Scientist: The target is a MerR family transcriptional regulator from Paracoccaceae.

Target sequence: MTEYFTESQTIAAVIGLSKARLAAFLNADLITSTPSVQGATFRPVDLSRLALLCDLADNFDLDGDALGVVIGLIDQLHTARFHLFAMAEAIEAEPPDLRQRVGARFVGILAV

Starting antibody Fv, each chain numbered sequentially: VH: QVQLQESGGDLVKPGGSLRLSCAASGFFFIIYEMNWVRQAPGKGLEWLSSISDDGSTTNYADSVKGRFTISRDNAKNSLYLQMNSLRAEDTAVYYCARAKPLSYGVGYFDYWGQGTLVTVSS VL: QSALTQPPSASGSPGQSVTISCTGTSSNLVYLNFVSWYQQHPGKAPKLMIYEVSKRPSGVPDRFSGSKSGNTASLTVSGLQAEDEADYFCSSGLNYTTRVFGGGTKLTVL

Folding the sequences together gives this model.
Amino acid sequence: MTEYFTESQTIAAVIGLSKARLAAFLNADLITSTPSVQGATFRPVDLSRLALLCDLADNFDLDGDALGVVIGLIDQLHTARFHLFAMAEAIEAEPPDLRQRVGARFVGILAV
Amino acid sequence: QVQLQESGGDLVKPGGSLRLSCAASGFFFIIYEMNWVRQAPGKGLEWLSSISDDGSTTNYADSVKGRFTISRDNAKNSLYLQMNSLRAEDTAVYYCARAKPLSYGVGYFDYWGQGTLVTVSS
Amino acid sequence: QSALTQPPSASGSPGQSVTISCTGTSSNLVYLNFVSWYQQHPGKAPKLMIYEVSKRPSGVPDRFSGSKSGNTASLTVSGLQAEDEADYFCSSGLNYTTRVFGGGTKLTVL
Repeated sequence: MTEYFTESQTIAAVIGLSKARLAAFLNADLITSTPSVQGATFRPVDLSRLALLCDLADNFDLDGDALGVVIGLIDQLHTARFHLFAMAEAIEAEPPDLRQRVGARFVGILAV
Repeated sequence: QVQLQESGGDLVKPGGSLRLSCAASGFFFIIYEMNWVRQAPGKGLEWLSSISDDGSTTNYADSVKGRFTISRDNAKNSLYLQMNSLRAEDTAVYYCARAKPLSYGVGYFDYWGQGTLVTVSS
Repeated sequence: QSALTQPPSASGSPGQSVTISCTGTSSNLVYLNFVSWYQQHPGKAPKLMIYEVSKRPSGVPDRFSGSKSGNTASLTVSGLQAEDEADYFCSSGLNYTTRVFGGGTKLTVL
């Protein structure tokens, strides 16, 4: 069961996050909340994303548009890596001879 | 299956240098972040260093920064740790570990090698 | 020393349940949501038992479970068996690039 955090729990957990900053991130579509009967809630991965957003904003002085570009590229990178590892895990579940043949072809393809 | 085997542990004098190796097999080494973790005799685990899949990003614990260098050779499925300016407190079993990624931040270690002993003594 | 605090020891009788705690600081609350747990028998390499608080890798018995409340993560071993006697370490990130281990807990089966 995925743990969900209230707005106040999220602000308390993320260094550099304020109610105003969270509202700005939500308004800029930099973060998506999950609706609940107690209002907006956030998943564990949402807290990690908010921590990164705060770091980027503070350490690189990025405006909202630049912040959106950077976080969007990070999202694409994470998705690509997640898919890569899922494919690797599927192949690694096969018998050893198949794993070795597919792995050799994979490395060969990467070598240009 | 997945194997990680460290080698190169030895007895060295303080101020000396040593290079550890970790040979990987049974998985696609080139897609994984790799790490070094050590354990002093009778003590807990201490994370030392990480290297990204392509080798472009390295990170170090403060205790070894400037003295230790992590590297990898993806053509040889090998991970390395160059240890310079060794001190008595560097005496430990050194493990290489494969990290699985998380959505954000650092991952967790799903496979470990058997370890190699480094002793730094006069 | 470590930003993750574990009790140095824990014990239980065969068949009982034992819970090992791992308490973080306010500065690593976000990263504790992704805590992992490692079992280490004497002279052996660590083995991953739990990742992302409560997920078990393939091959780990379901009598090992993990949970978190606030800044404290917990590993619970139910149906305690003699082979569960080992050291247990929690781990989490300190930031986006570095990690820490708890000091370890020696679990004794009485």

Colleague: All structures and outcomes here are model predictions, and none is an experimental measurement.

Scientist: LC Val30 sits in CDR-L1, against target Val14, Leu47 and Ser48. What does LC p.Val30Gln do to affinity?

Colleague: It lowers predicted affinity. The glutamine trades those contacts for target Ala51. A longer, polar side chain probably suits this largely hydrophobic patch less well.

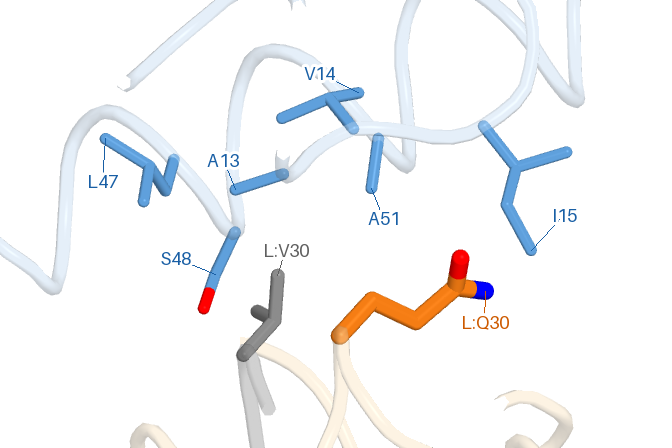
LC p.Val30Gln, with the old side chain gray, the new one orange, and target residues including Val14, Leu47, Ser48 and Ala51 blue. Throughout, dashed lines are the polar contacts of just the one model drawn; the discussion ignores those that don't recur across predictions.

Scientist: Nearby, LC Phe34 rests on target Pro44 and Val45. Would you rate LC p.Val30Trp/p.Phe34Ser positive, negative or null?

Colleague: Negative, by prediction. The tryptophan lies against target Ala51 and Asp55 instead, the serine finds no stable partner, and LC Lys68 loses its salt bridge to target Glu3. Either the added bulk or the missing phenyl ring could be responsible.

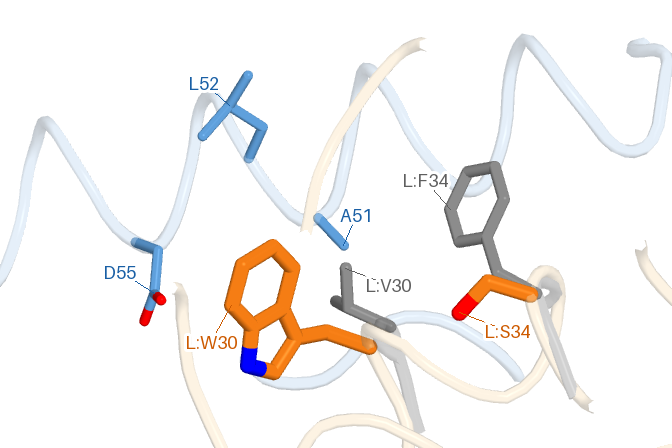
LC p.Val30Trp/p.Phe34Ser by target Ala51, Leu52 and Asp55, with the old binder overlaid on the new pose.

Scientist: In CDR-H3, HC Ser103 has a backbone hydrogen bond with target His78. Is HC p.Ser103Pro a gain-of-affinity mutation?

Colleague: Yes, predicted affinity improves, making this the best design so far. The proline nestles against target Val45 and His78, while HC Tyr104 picks up target Val45, Ile71 and Ile74. The rigid ring may hold the loop in a shape that seats the tyrosine better.

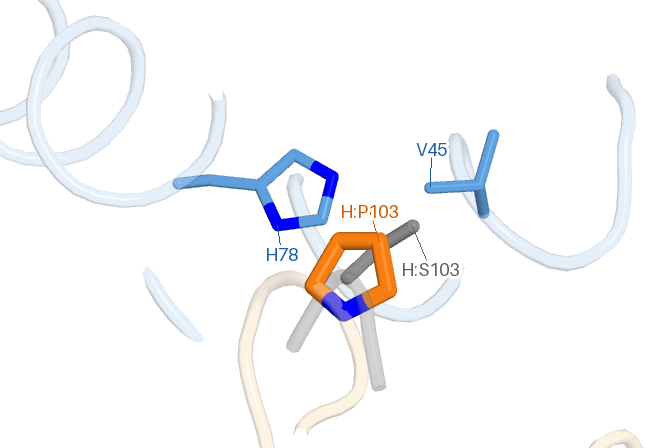
HC p.Ser103Pro with target Val45 and His78.

Scientist: LC Leu29 touches target Ala13, and LC Asn33 touches target Phe5 and Pro44. How does LC p.Leu29Pro/p.Asn33Tyr stack up against the best design so far?

Colleague: Behind it in modelled binding. The proline adds target Ile15 and the tyrosine swaps target Phe5 for Leu47, but the salt bridge to target Glu3 disappears. The loop seems to settle less favorably, though neither mutation can be singled out.

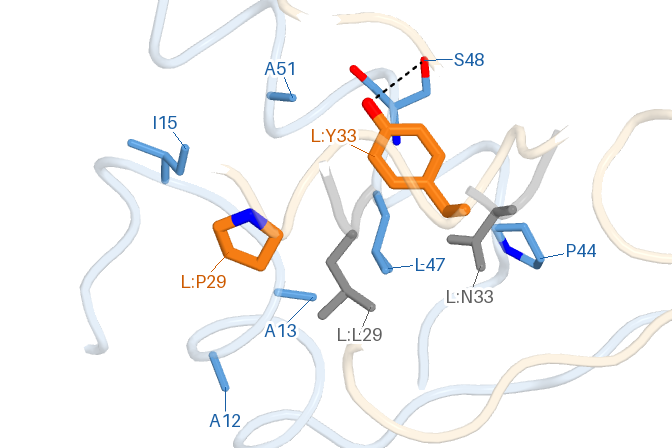
LC p.Leu29Pro/p.Asn33Tyr near target Ala13, Ile15, Pro44 and Leu47.

Scientist: LC Val30 now contacts target Ala13, Val14, Leu47 and Ser48, while LC Tyr31 only grazes target Ala51. Would I regret ordering LC p.Val30Ser/p.Tyr31Asp?

Colleague: Probably, since predicted binding gets much worse. Neither new residue keeps a stable contact, and both LC Asn33 and LC Lys68 lose their partners. Two small polar replacements plausibly loosen the whole loop's hold.

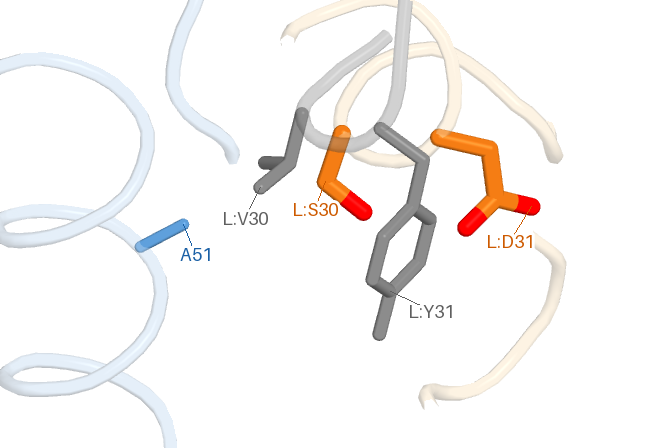
LC p.Val30Ser/p.Tyr31Asp near target Ala51, with the old binder overlaid on the new pose.

Scientist: HC Pro101 lies on target Phe85, and HC Gly107 has no lasting target contact. If I drop HC p.Pro101Glu/p.Gly107Val from the panel, do I miss a better binder?

Colleague: Yes, it is predicted to bind better and becomes the best design so far. The glutamate keeps target Phe85 and forms a salt bridge with target Arg81, which also gains a backbone hydrogen bond with HC Ile31. The valine stays off the target. The new charge pair may outweigh the lost one between HC Lys100 and target Glu89, but this mutant alone cannot divide the credit.

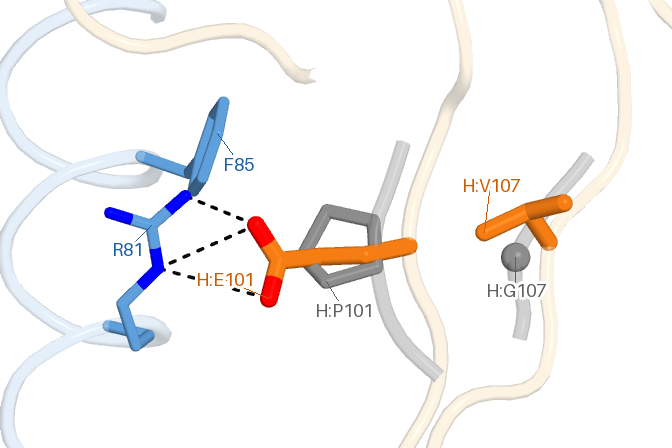
HC p.Pro101Glu/p.Gly107Val with target Arg81 and Phe85.

Scientist: What does HC p.Glu101Pro do to affinity, replacing that partner of target Arg81 and Phe85 while keeping HC Val107?

Colleague: It lowers predicted affinity. Proline still touches target Phe85, and the bridge to target Glu89 returns, but both links to target Arg81 go. So the glutamate itself contributes, probably through its charge.

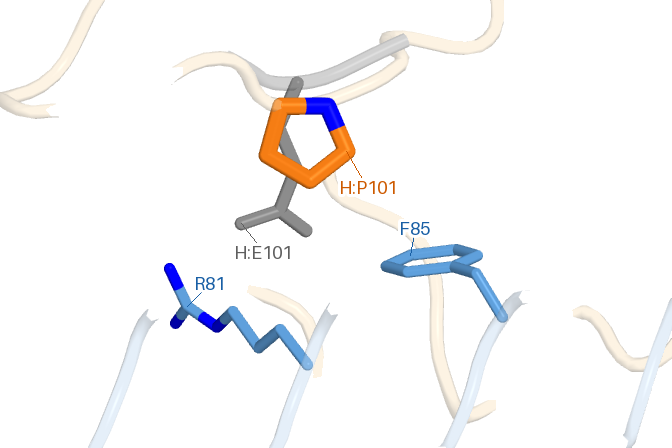
HC p.Glu101Pro with target Arg81 and Phe85.

Scientist: HC Pro103 sits against target Val45 and His78. Is HC p.Pro103Tyr positive, negative or null?

Colleague: Most likely negative in the predictions. Tyrosine reaches the same residues, but neighboring HC Tyr104 loses target Val45 and its backbone hydrogen bond with target His78. With serine also trailing, proline's value may lie in shaping the loop.

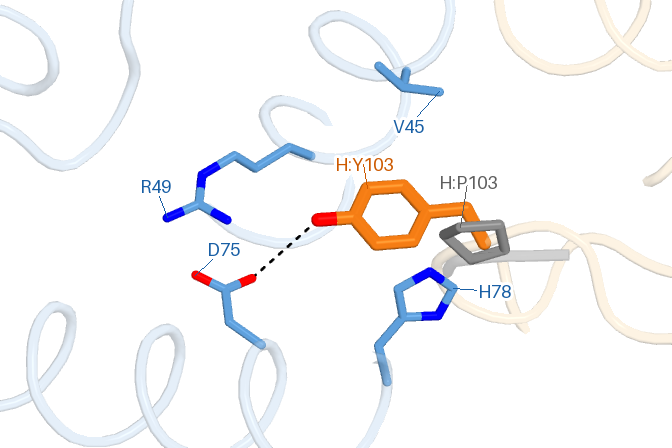
HC p.Pro103Tyr among target Val45, Arg49, Asp75 and His78.

Scientist: HC Tyr104 contacts target Val45, Ser48, Arg49, Leu52, Ile74 and His78, hydrogen bonding to the arginine and, through backbone, the histidine. Does HC p.Tyr104Gln gain affinity?

Colleague: No, predicted affinity falls sharply. Glutamine retains only target Ser48 and Arg49, without those hydrogen bonds. It apparently cannot fill the space between the target's helices as the broad ring does.

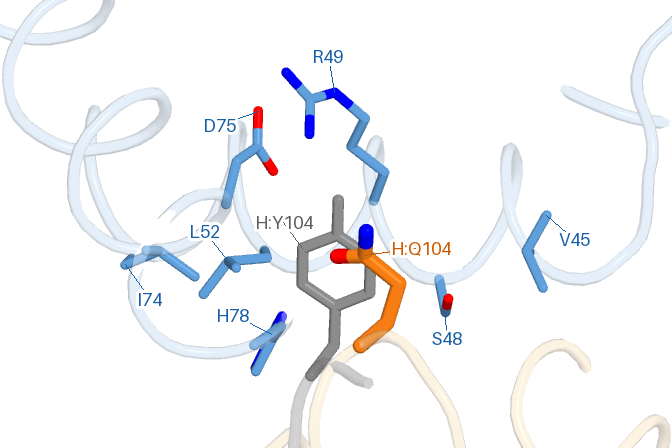
HC p.Tyr104Gln among target Val45, Ser48, Arg49, Leu52, Ile74 and His78.

Scientist: Back to LC Leu29, on target Ala13, and LC Asn33, on target Phe5 and Pro44. How does LC p.Leu29Val/p.Asn33Tyr compare with the best design so far?

Colleague: It falls behind in computed binding. Both positions keep their partners, but LC Val30 slips off target Val14 and Ser48. Both mutants carrying this tyrosine lose, hinting at crowding, although each also changes LC Leu29.

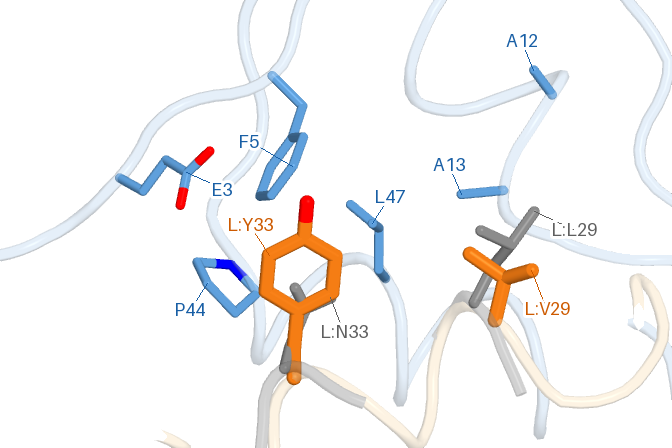
LC p.Leu29Val/p.Asn33Tyr near target Phe5, Ala13 and Pro44.

Scientist: HC Tyr104 spans its site from target Val45 to His78, and LC Phe34 touches target Pro44. Would I regret ordering HC p.Tyr104Leu/LC p.Phe34Tyr?

Colleague: Probably, as modelled binding is far weaker. The leucine touches only target Ser48. The new LC tyrosine hydrogen bonds to that serine, which seems small compensation for the vacated site, though the two effects aren't separated.

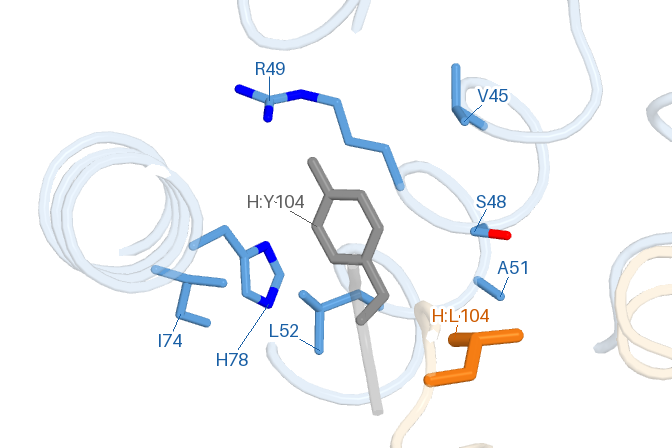
HC p.Tyr104Leu among target Val45, Ser48, Arg49, Leu52, Ile74 and His78.

Scientist: LC Asn33 still lies against target Phe5 and Pro44. Would dropping LC p.Asn33Asp mean missing a better binder?

Colleague: No, its predicted binding declines steeply. Aspartate keeps both contacts but puts a negative charge near target Glu3. With the shape almost unchanged, repulsion is the likely cause.

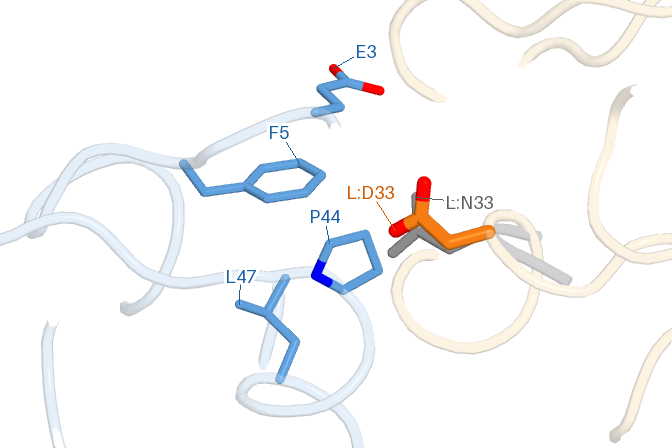
LC p.Asn33Asp with target Glu3, Phe5, Pro44 and Leu47.

Scientist: What does HC p.Tyr104Ile alone do to affinity, replacing the ring that reaches target Arg49, Leu52, Ile74 and His78?

Colleague: It greatly lowers predicted affinity. Like leucine, isoleucine touches only target Ser48, and HC Pro103 loses target Val45. Hydrophobicity alone seems insufficient without tyrosine's reach and hydrogen bonding.

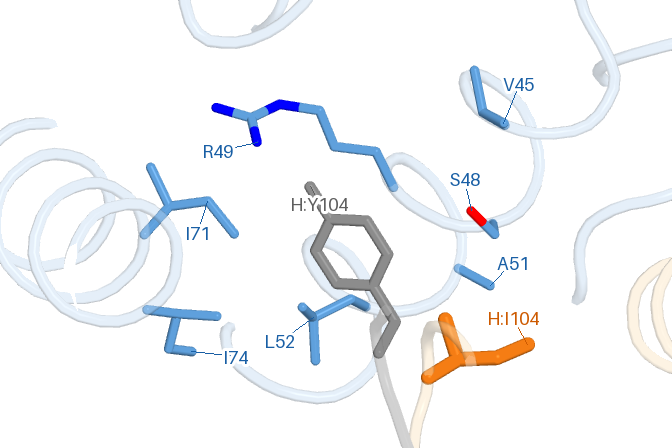
HC p.Tyr104Ile among target Val45, Ser48, Arg49, Leu52 and Ile74.

Scientist: HC Val106 just brushes target Ser48, and LC Tyr96, in CDR-L3, rests on target Leu52 and Asp55. Is HC p.Val106His/LC p.Tyr96Met positive, negative or null?

Colleague: Positive, by prediction, so both mutations are kept. The histidine hydrogen bonds to target Ser48, and the methionine preserves the tyrosine's two contacts. A polar partner for the serine may help, as may a more flexible side chain against the leucine, but neither is tested alone.

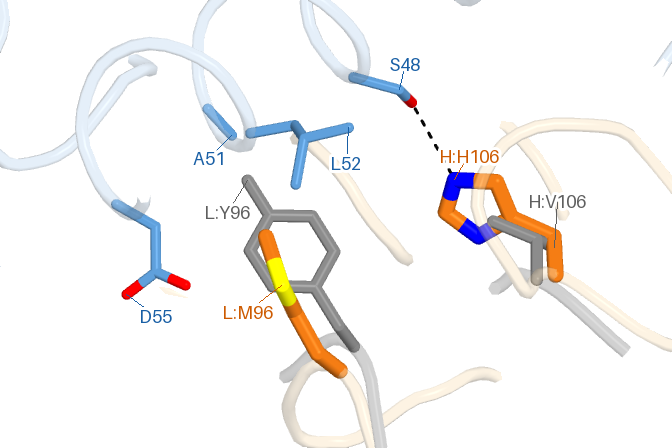
HC p.Val106His/LC p.Tyr96Met with target Ser48, Ala51, Leu52 and Asp55.

Scientist: Which design is best overall?

Colleague: That one, with far better predicted binding than the start. It carries HC p.Ser103Pro/p.Pro101Glu/p.Gly107Val/p.Val106His and LC p.Tyr96Met.

Final sequences: VH: QVQLQESGGDLVKPGGSLRLSCAASGFFFIIYEMNWVRQAPGKGLEWLSSISDDGSTTNYADSVKGRFTISRDNAKNSLYLQMNSLRAEDTAVYYCARAKELPYGHVYFDYWGQGTLVTVSS VL: QSALTQPPSASGSPGQSVTISCTGTSSNLVYLNFVSWYQQHPGKAPKLMIYEVSKRPSGVPDRFSGSKSGNTASLTVSGLQAEDEADYFCSSGLNMTTRVFGGGTKLTVL

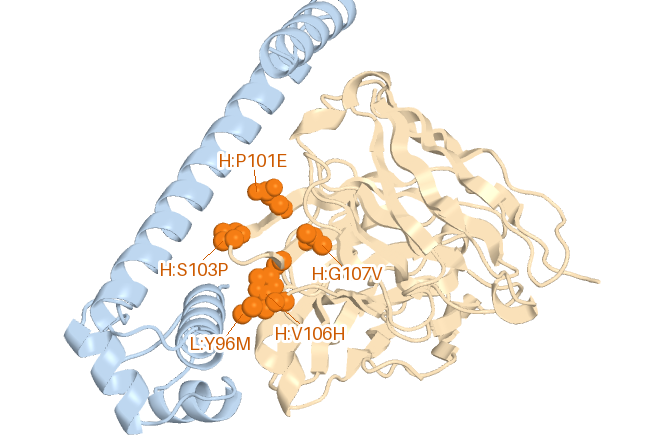
The whole final complex, with the target pale blue, the binder pale orange and side chains that differ from the start as orange spheres.

Scientist: So what does this target want from a binder?

Colleague: The predictions favor tyrosine at HC 104, against target Ser48, Arg49, Leu52 and His78, with proline beside it at HC 103 and glutamate at HC 101 facing target Arg81. Histidine at HC 106 and methionine at LC 96 are supported only as a pair. In CDR-L1, they favor compact, hydrophobic valine at LC 30 and neutral asparagine at LC 33.

HC Phe28, Ile30, Ile31 and Tyr32 cover the target's hydrophobic surface around Phe85, Ile91 and Phe106, though no mutant tests them. The predictions argue against smaller, nonaromatic residues at HC 104, polar or bulky ones at LC 30, and negative charge near target Glu3.